# Antibody Fv swaps against arsenate reductase

The target is arsenate reductase from Bacteria candidate phyla.

Target sequence: MRAILYDKSCDCPASELARRALADARVDFESRSLEAHPVDRDGALRLARGAKRFLVKTGAGFVRRDAVEEPVSDAQALDWLLHEDGLLRVPVLVWGDLLVRGYTDELYARALAEPPAPS

Starting Fv, with VH and VL each numbered sequentially: VH: EVQLVESGGGLVQPGGSLRLSCAASGFTFDRSDMNWVRQAPGKGLEWVSYIYDDEDYIYYADSVKGRFTISRDNAKNSLYLQMNSLRAEDTAVYYCARLRLAVYPRPGADNGSYWGQGTLVTVSS VL: DIVMTQSPLSLPVTPGEPASISCRSSQSVLHGGNHNRLDWYLQKPGQSPQLLIYLASNRDSGVPDRFSGSGSGTDFTLKISRVEAEDVGVYYCMQSRSKPTFGQGTRLEIK

Folding the sequences together gives this model.
Amino acid sequence: MRAILYDKSCDCPASELARRALADARVDFESRSLEAHPVDRDGALRLARGAKRFLVKTGAGFVRRDAVEEPVSDAQALDWLLHEDGLLRVPVLVWGDLLVRGYTDELYARALAEPPAPS
Amino acid sequence: EVQLVESGGGLVQPGGSLRLSCAASGFTFDRSDMNWVRQAPGKGLEWVSYIYDDEDYIYYADSVKGRFTISRDNAKNSLYLQMNSLRAEDTAVYYCARLRLAVYPRPGADNGSYWGQGTLVTVSS
Amino acid sequence: DIVMTQSPLSLPVTPGEPASISCRSSQSVLHGGNHNRLDWYLQKPGQSPQLLIYLASNRDSGVPDRFSGSGSGTDFTLKISRVEAEDVGVYYCMQSRSKPTFGQGTRLEIK
């Protein structure tokens, strides 16, 4: 299952750390830069609707959500995924049915411990 | 009542360093992108740097890149600017500001533009 | 970087008359296809800047109806339908499509 990392190519420390963490873990992934391929409100909603599991950075910690058990409304998805400038809040990792928003060492350690289910 | 209060300005020699602080209250600081904007005496406004609410993006004006470091502590509702290798052209009033209003305001979130009173930095030999 | 150019740089007005300030950007400030990331600020003498207009045409809370903004893409205008003495100060346009940049400012004075 190939992962997609939505990121920025420069001036974004979190994107650099996310790329490094995936490379160090030998995850096969593709970067899609927001500079070249902007993701707006509709794009963010499509990503959220495609996910069944969410790991979302919240301050120093994160929230884990099973969207099969507790569905994510469009309003909640936008609060998590959309920056106030109307673009996707990168980095965002889409890996099978898993969506990860933001970067911390703990967040990516959790994501890597919960690989996508076989499809 | 929203307040942004800058501090740490003063007189410093060229090549010196100074750290500015900004204490925020009365709005949701940890969901706000924050900026430093400066104004040289008798001159216009010049944006210096901004930082995302979650610190994921940090941008600098070319004139300060490599010399200034913006940071924030959301637990203390505080914004900082570490200024190194100061030059005479860095002499200005430095404002802490929330500049951009949201395209998609979060429900219940404040969507205002806020500026502090500024703190004067003078770089002179 | 996107360069913002204002005209005029000095604007003497008679109270009660209209005023118009132009702002042009070196690149489109249109964001997400729908939103012009162009704001107008007023800095009154001795004060910090205050927001007047955001996203090209929206008045900030408490801003009088005599202020209006228009334009799209690269060309923007701030209009004051009837200038009052309290409107004296320096007006700045600012784009936030990318790294924020300000125009040079327009000094509005009562003649």

Every structure here, and every gain, loss or tie, is a computed estimate rather than a measurement.

## Trial 1: VH Y104D

VH Y104D scores about level with the starting design, which remains the template, the best design so far. VH Tyr104 rests against target Arg41, Leu82 and Gly86, whereas aspartate makes a salt bridge with Arg41. The charge pair may roughly repay the lost packing.

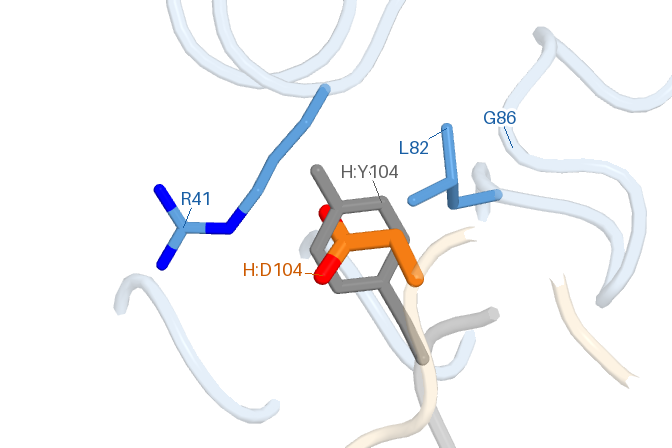
VH Y104D is shown with the old side chain in gray, the new one in orange, and target Arg41, Leu82 and Gly86 in blue. Only one of the repeated predictions is pictured each time, with dashes for its possible hydrogen bonds; the text follows the consensus of the predictions, so the two can differ.

## Trial 2: VH S32Y and VL H31S

Together, VH S32Y and VL H31S are inferior by the score. VH Ser32 has no stable target contact, while VL His31 lies against target Asp85 and Leu87 and hydrogen-bonds to the Asp85 backbone. The variant cannot be placed reliably on the target, and either swap could be responsible.

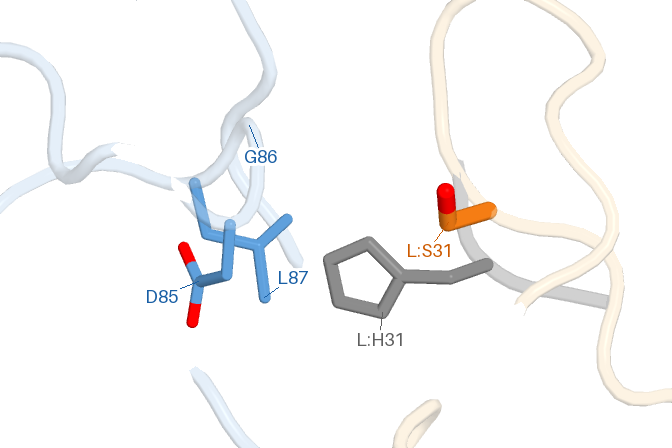
VL H31S is shown beside target Asp85, Gly86 and Leu87.

## Trial 3: VH S113D and VL H31Y

The pairing of VH S113D with VL H31Y is superior by the score and becomes the template. VH position 113 makes no lasting contact before or after. VL Tyr31 keeps the packing against target Asp85 and Leu87 but lacks histidine's hydrogen bond, and VH Asp33 gains packing against target His83. The larger ring may cover this loop better, although neither swap is tested alone.

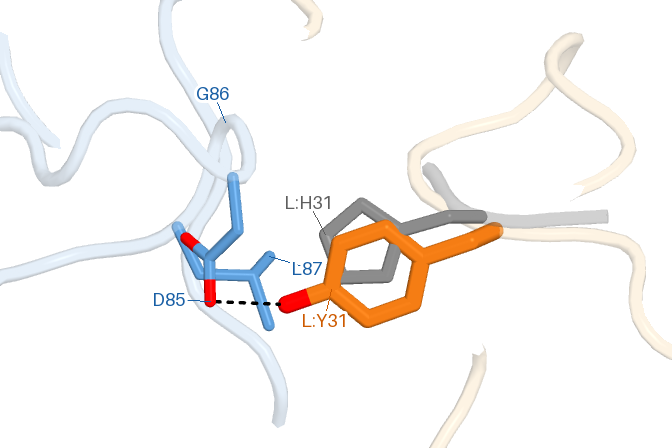
VL H31Y appears with target Asp85, Gly86 and Leu87.

## Trial 4: VL G32L

By the score, VL G32L is far superior, and it is carried forward. Glycine has no stable contact here, but leucine reaches target Gly86, whose lack of a side chain plausibly leaves backbone free to be covered. Next door, VL Tyr31 gains a hydrogen bond to the target Asp85 backbone and loses its packing against Leu87.

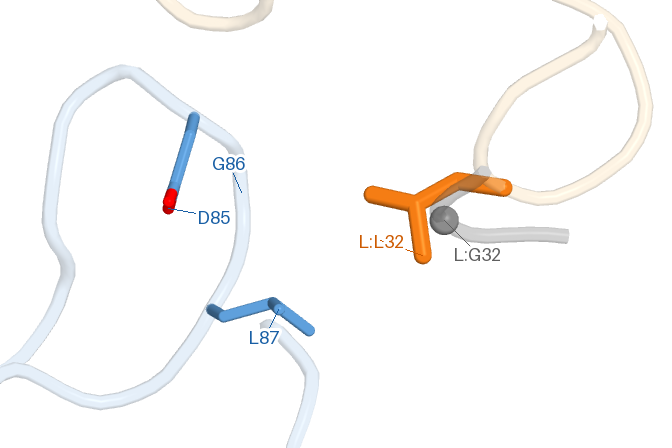
Target Asp85, Gly86 and Leu87 are drawn around VL G32L.

## Trial 5: VH D56N

VH D56N is far inferior by the score. In the template, VH Asp56 sits against target Ala14 and Lys57, forms a salt bridge with that lysine, and hydrogen-bonds to the backbone of target Tyr103. Asparagine keeps the Ala14 and Tyr103 contacts but loses Lys57. Because the two side chains are so similar in shape, the missing charge is the likely cause.

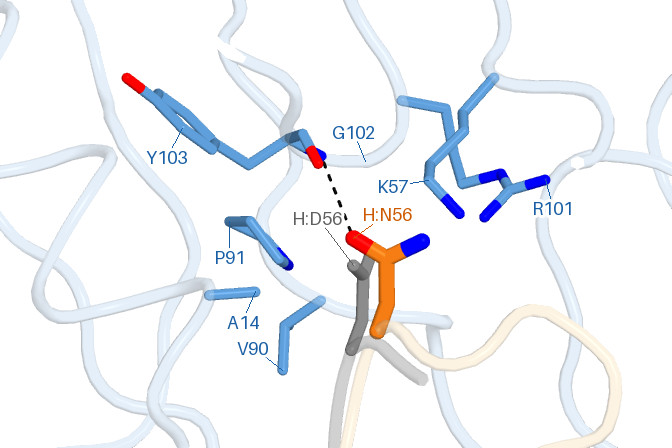
VH D56N is shown among target residues including Ala14, Lys57 and Tyr103.

## Trial 6: VH V103S

The score rates VH V103S far inferior to the template. The main-chain hydrogen bond with target Glu84 survives, but valine's packing against target Asp85 disappears. Elsewhere, VH Asp56 loses packing against target Lys57, and VL Tyr31 regains it against target Leu87. Valine's branched, nonpolar side chain probably provides a fit that serine cannot.

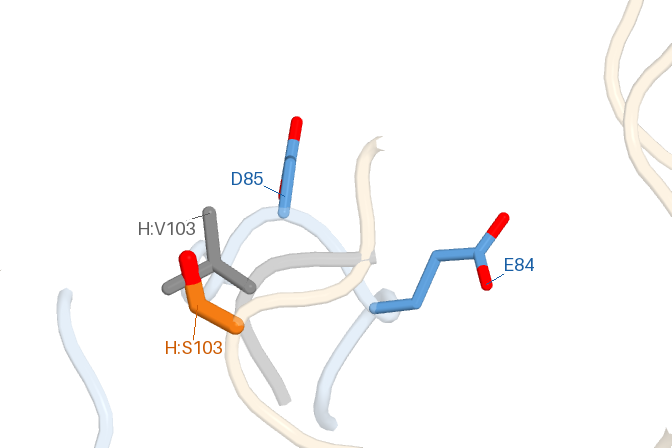
VH V103S appears next to target Glu84 and Asp85.

## Trial 7: VL R37D

With VL R37D, the design is far inferior by the score. VL Arg37 only grazes target Asp85, and the variant yields no dependable model of the complex. Repulsion between the two aspartates is possible, but the contacts cannot confirm it.

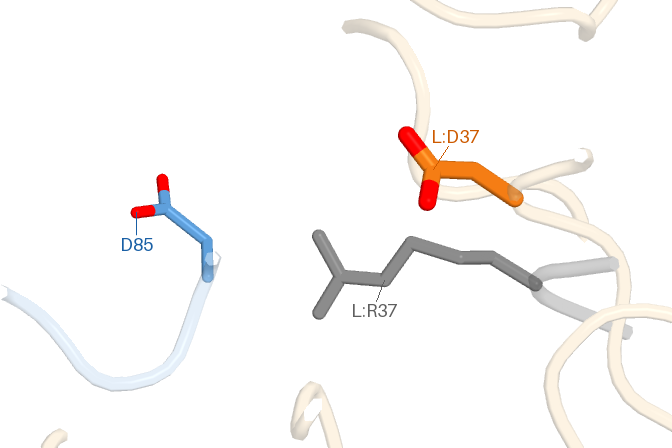
VL R37D is drawn with target Asp85.

## Trial 8: VH D56Y

VH D56Y proves far inferior by the score. Tyrosine lies against target Ala14, Lys57 and Gly102 and hydrogen-bonds to Arg101, while VH Tyr52 gains a hydrogen bond to target Asp85. However, the salt bridge to target Lys57 goes, along with VH Asp54's backbone hydrogen bond to that lysine and VH Lys65's salt bridge to target Asp11. The new contacts apparently cannot replace the lost charge pairs.

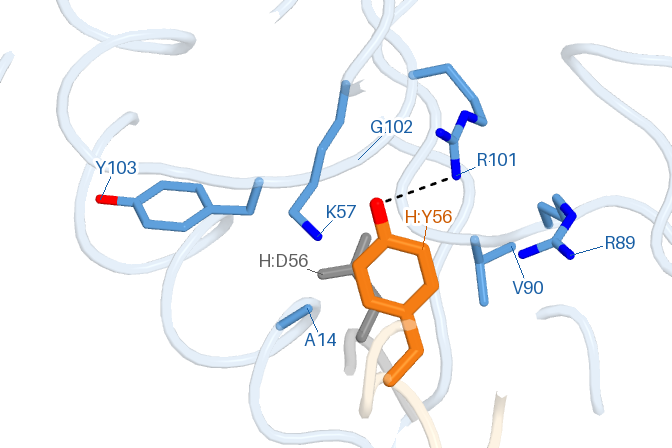
VH D56Y is shown with target residues including Ala14, Lys57, Arg101 and Gly102.

## Trial 9: VH D56L

By the score, VH D56L is far inferior. Leucine preserves the packing against target Ala14 and Lys57, but can form neither the salt bridge nor the hydrogen bond to target Tyr103. Filling the space seems insufficient here.

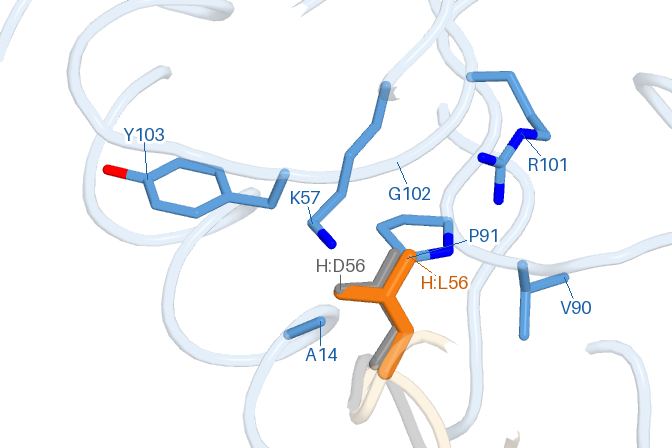
Target Ala14, Lys57, Tyr103 and their neighbors are drawn around VH D56L.

## Trial 10: VH D56E

The swap VH D56E is inferior by the score. Glutamate stays against target Ala14 but trades the Lys57 and Tyr103 contacts for salt bridges with target Arg89 and Arg101. VH Ile58 also gains a main-chain hydrogen bond with target Asp11. The penalty is milder than for the neutral replacements, suggesting that the charge helps while the extra length fits less well.

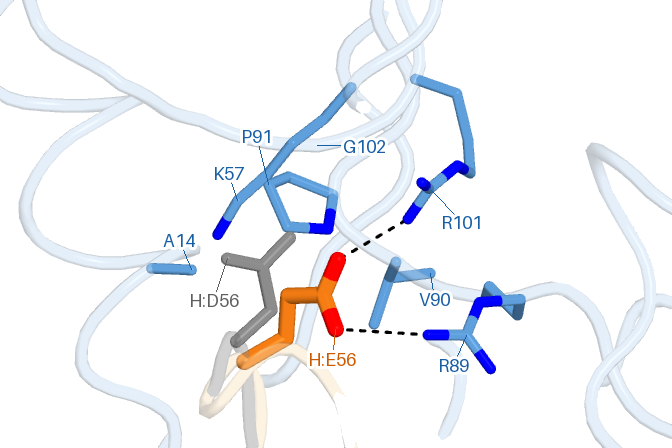
VH D56E appears among target residues including Lys57, Arg89 and Arg101.

## Trial 11: VH D53Y

VH D53Y leaves the design far inferior by the score. VH Asp53 forms a salt bridge with target Arg89, which a bulky, neutral tyrosine cannot reproduce. That explanation is tentative, since the variant's placement on the target is uncertain.

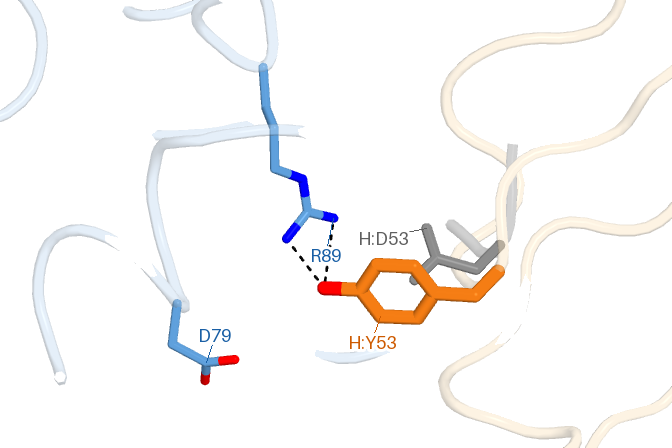
VH D53Y is shown near target Asp79 and Arg89.

## Trial 12: VH Y52F and VH D56G

Combined, VH Y52F and VH D56G are far inferior by the score. VH Phe52 leans on target His83 as the tyrosine does. VH Gly56 loses aspartate's salt bridge and hydrogen bond and merely brushes target Cys12, Pro13 and Ala14. The earlier trials make D56G the likelier cause, but a cost from Y52F cannot be excluded.

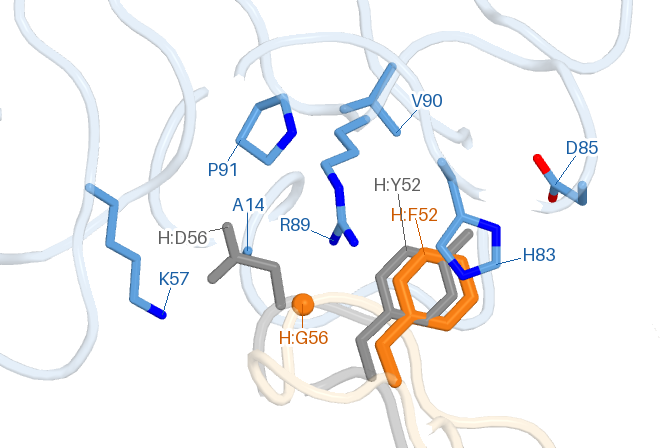
VH Y52F and D56G are drawn with target residues including Ala14, Lys57 and His83.

## Trial 13: VH Y104T

VH Y104T is about even by the score, so the template keeps tyrosine. Threonine retains a main-chain hydrogen bond with target Glu84 and gives up the packing against Leu82 and Gly86. As with Y104D, the ring appears dispensable.

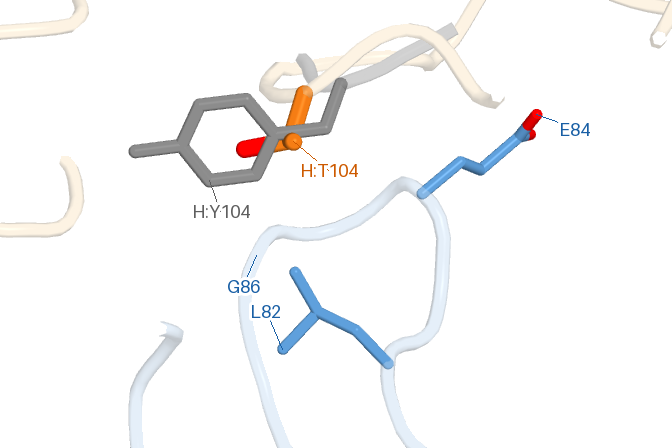
VH Y104T appears beside target Leu82, Glu84 and Gly86.

## Trial 14: VH A102S and VL L32I

The design carrying VH A102S and VL L32I is far inferior by the score. VH Ala102 nestles against target Glu84, which serine hardly reaches. VL Ile32 contacts target Asp40 and Leu87 instead of Gly86. VL Tyr31 and Arg37 gain packing against target Leu87 and Asp85 respectively, while VH Asp56 loses it against target Lys57. A poorer fit at either swapped position could explain the drop.

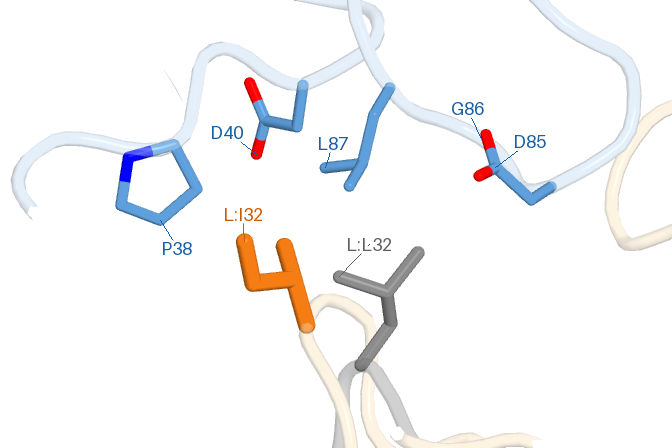
VL L32I is shown with target Pro38, Asp40, Asp85, Gly86 and Leu87.

## Trial 15: VH D33S

VH D33S is far superior by the score and joins the template. VH Asp33 hydrogen-bonds to target His83 but holds its negative charge close to target Glu84. Serine hydrogen-bonds to Glu84 instead, and VH Tyr50 gains hydrogen bonds to both target residues, plus packing against Glu84.

Meanwhile, VH Asp54 loses its backbone hydrogen bond to target Lys57 and its salt bridge with Arg101, and VH Asp56 leaves target Ala14. Relief of the repulsion, together with the new hydrogen bonds, probably outweighs these losses.

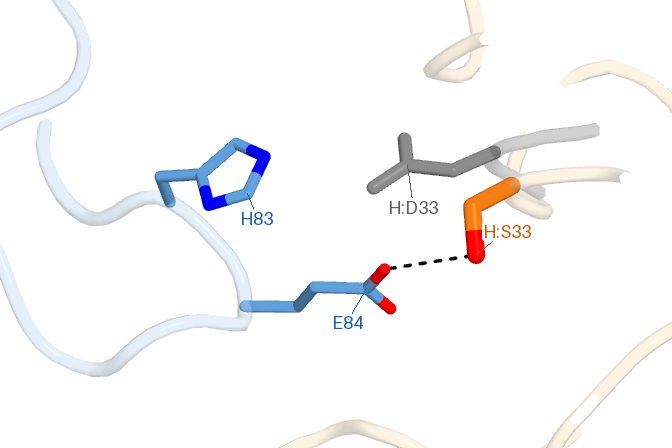
VH D33S is drawn beside target His83 and Glu84.

## The resulting design

The best design carries VH D33S and S113D with VL H31Y and G32L. It is far superior to the start by the score, and its interface is predicted with confidence.

Final Fv: VH: EVQLVESGGGLVQPGGSLRLSCAASGFTFDRSSMNWVRQAPGKGLEWVSYIYDDEDYIYYADSVKGRFTISRDNAKNSLYLQMNSLRAEDTAVYYCARLRLAVYPRPGADNGDYWGQGTLVTVSS VL: DIVMTQSPLSLPVTPGEPASISCRSSQSVLYLGNHNRLDWYLQKPGQSPQLLIYLASNRDSGVPDRFSGSGSGTDFTLKISRVEAEDVGVYYCMQSRSKPTFGQGTRLEIK

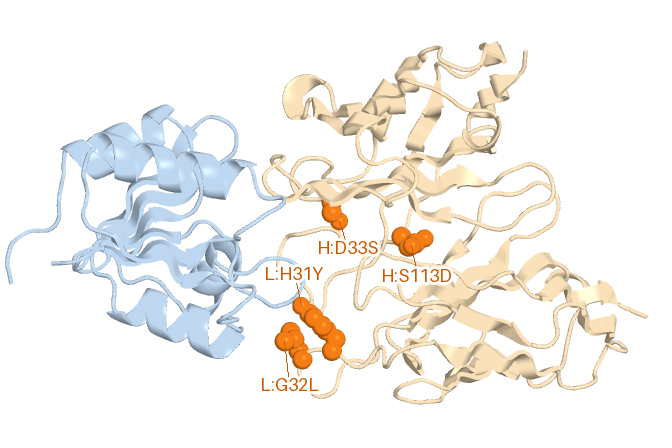
The whole final complex is shown with the target in pale blue, the binder in pale orange, and side chains that differ from the start as orange spheres.

## What the predictions favor

The modelled interface centers on the target loop from His83 to Arg89. Facing its acidic Glu84 and Asp85, the predictions favor a small, neutral hydrogen-bonding residue at VH 33 and nonpolar valine at VH 103. They favor leucine at VL 32 to cover target Gly86, with tyrosine at VL 31 supported only as part of a pair. VH 104 tolerates smaller polar side chains.

Facing the target's basic Lys57 and Arg89, the predictions favor aspartates at VH 53 and 56. In the final model both pair with Arg89, while the untested VH Asp54 bridges to Lys57 and Arg89. The changes to avoid are neutralizing or lengthening VH Asp56, putting tyrosine at VH 53 or serine at VH 103, and placing an acid at VH 33 or VL 37, beside the target's own acids.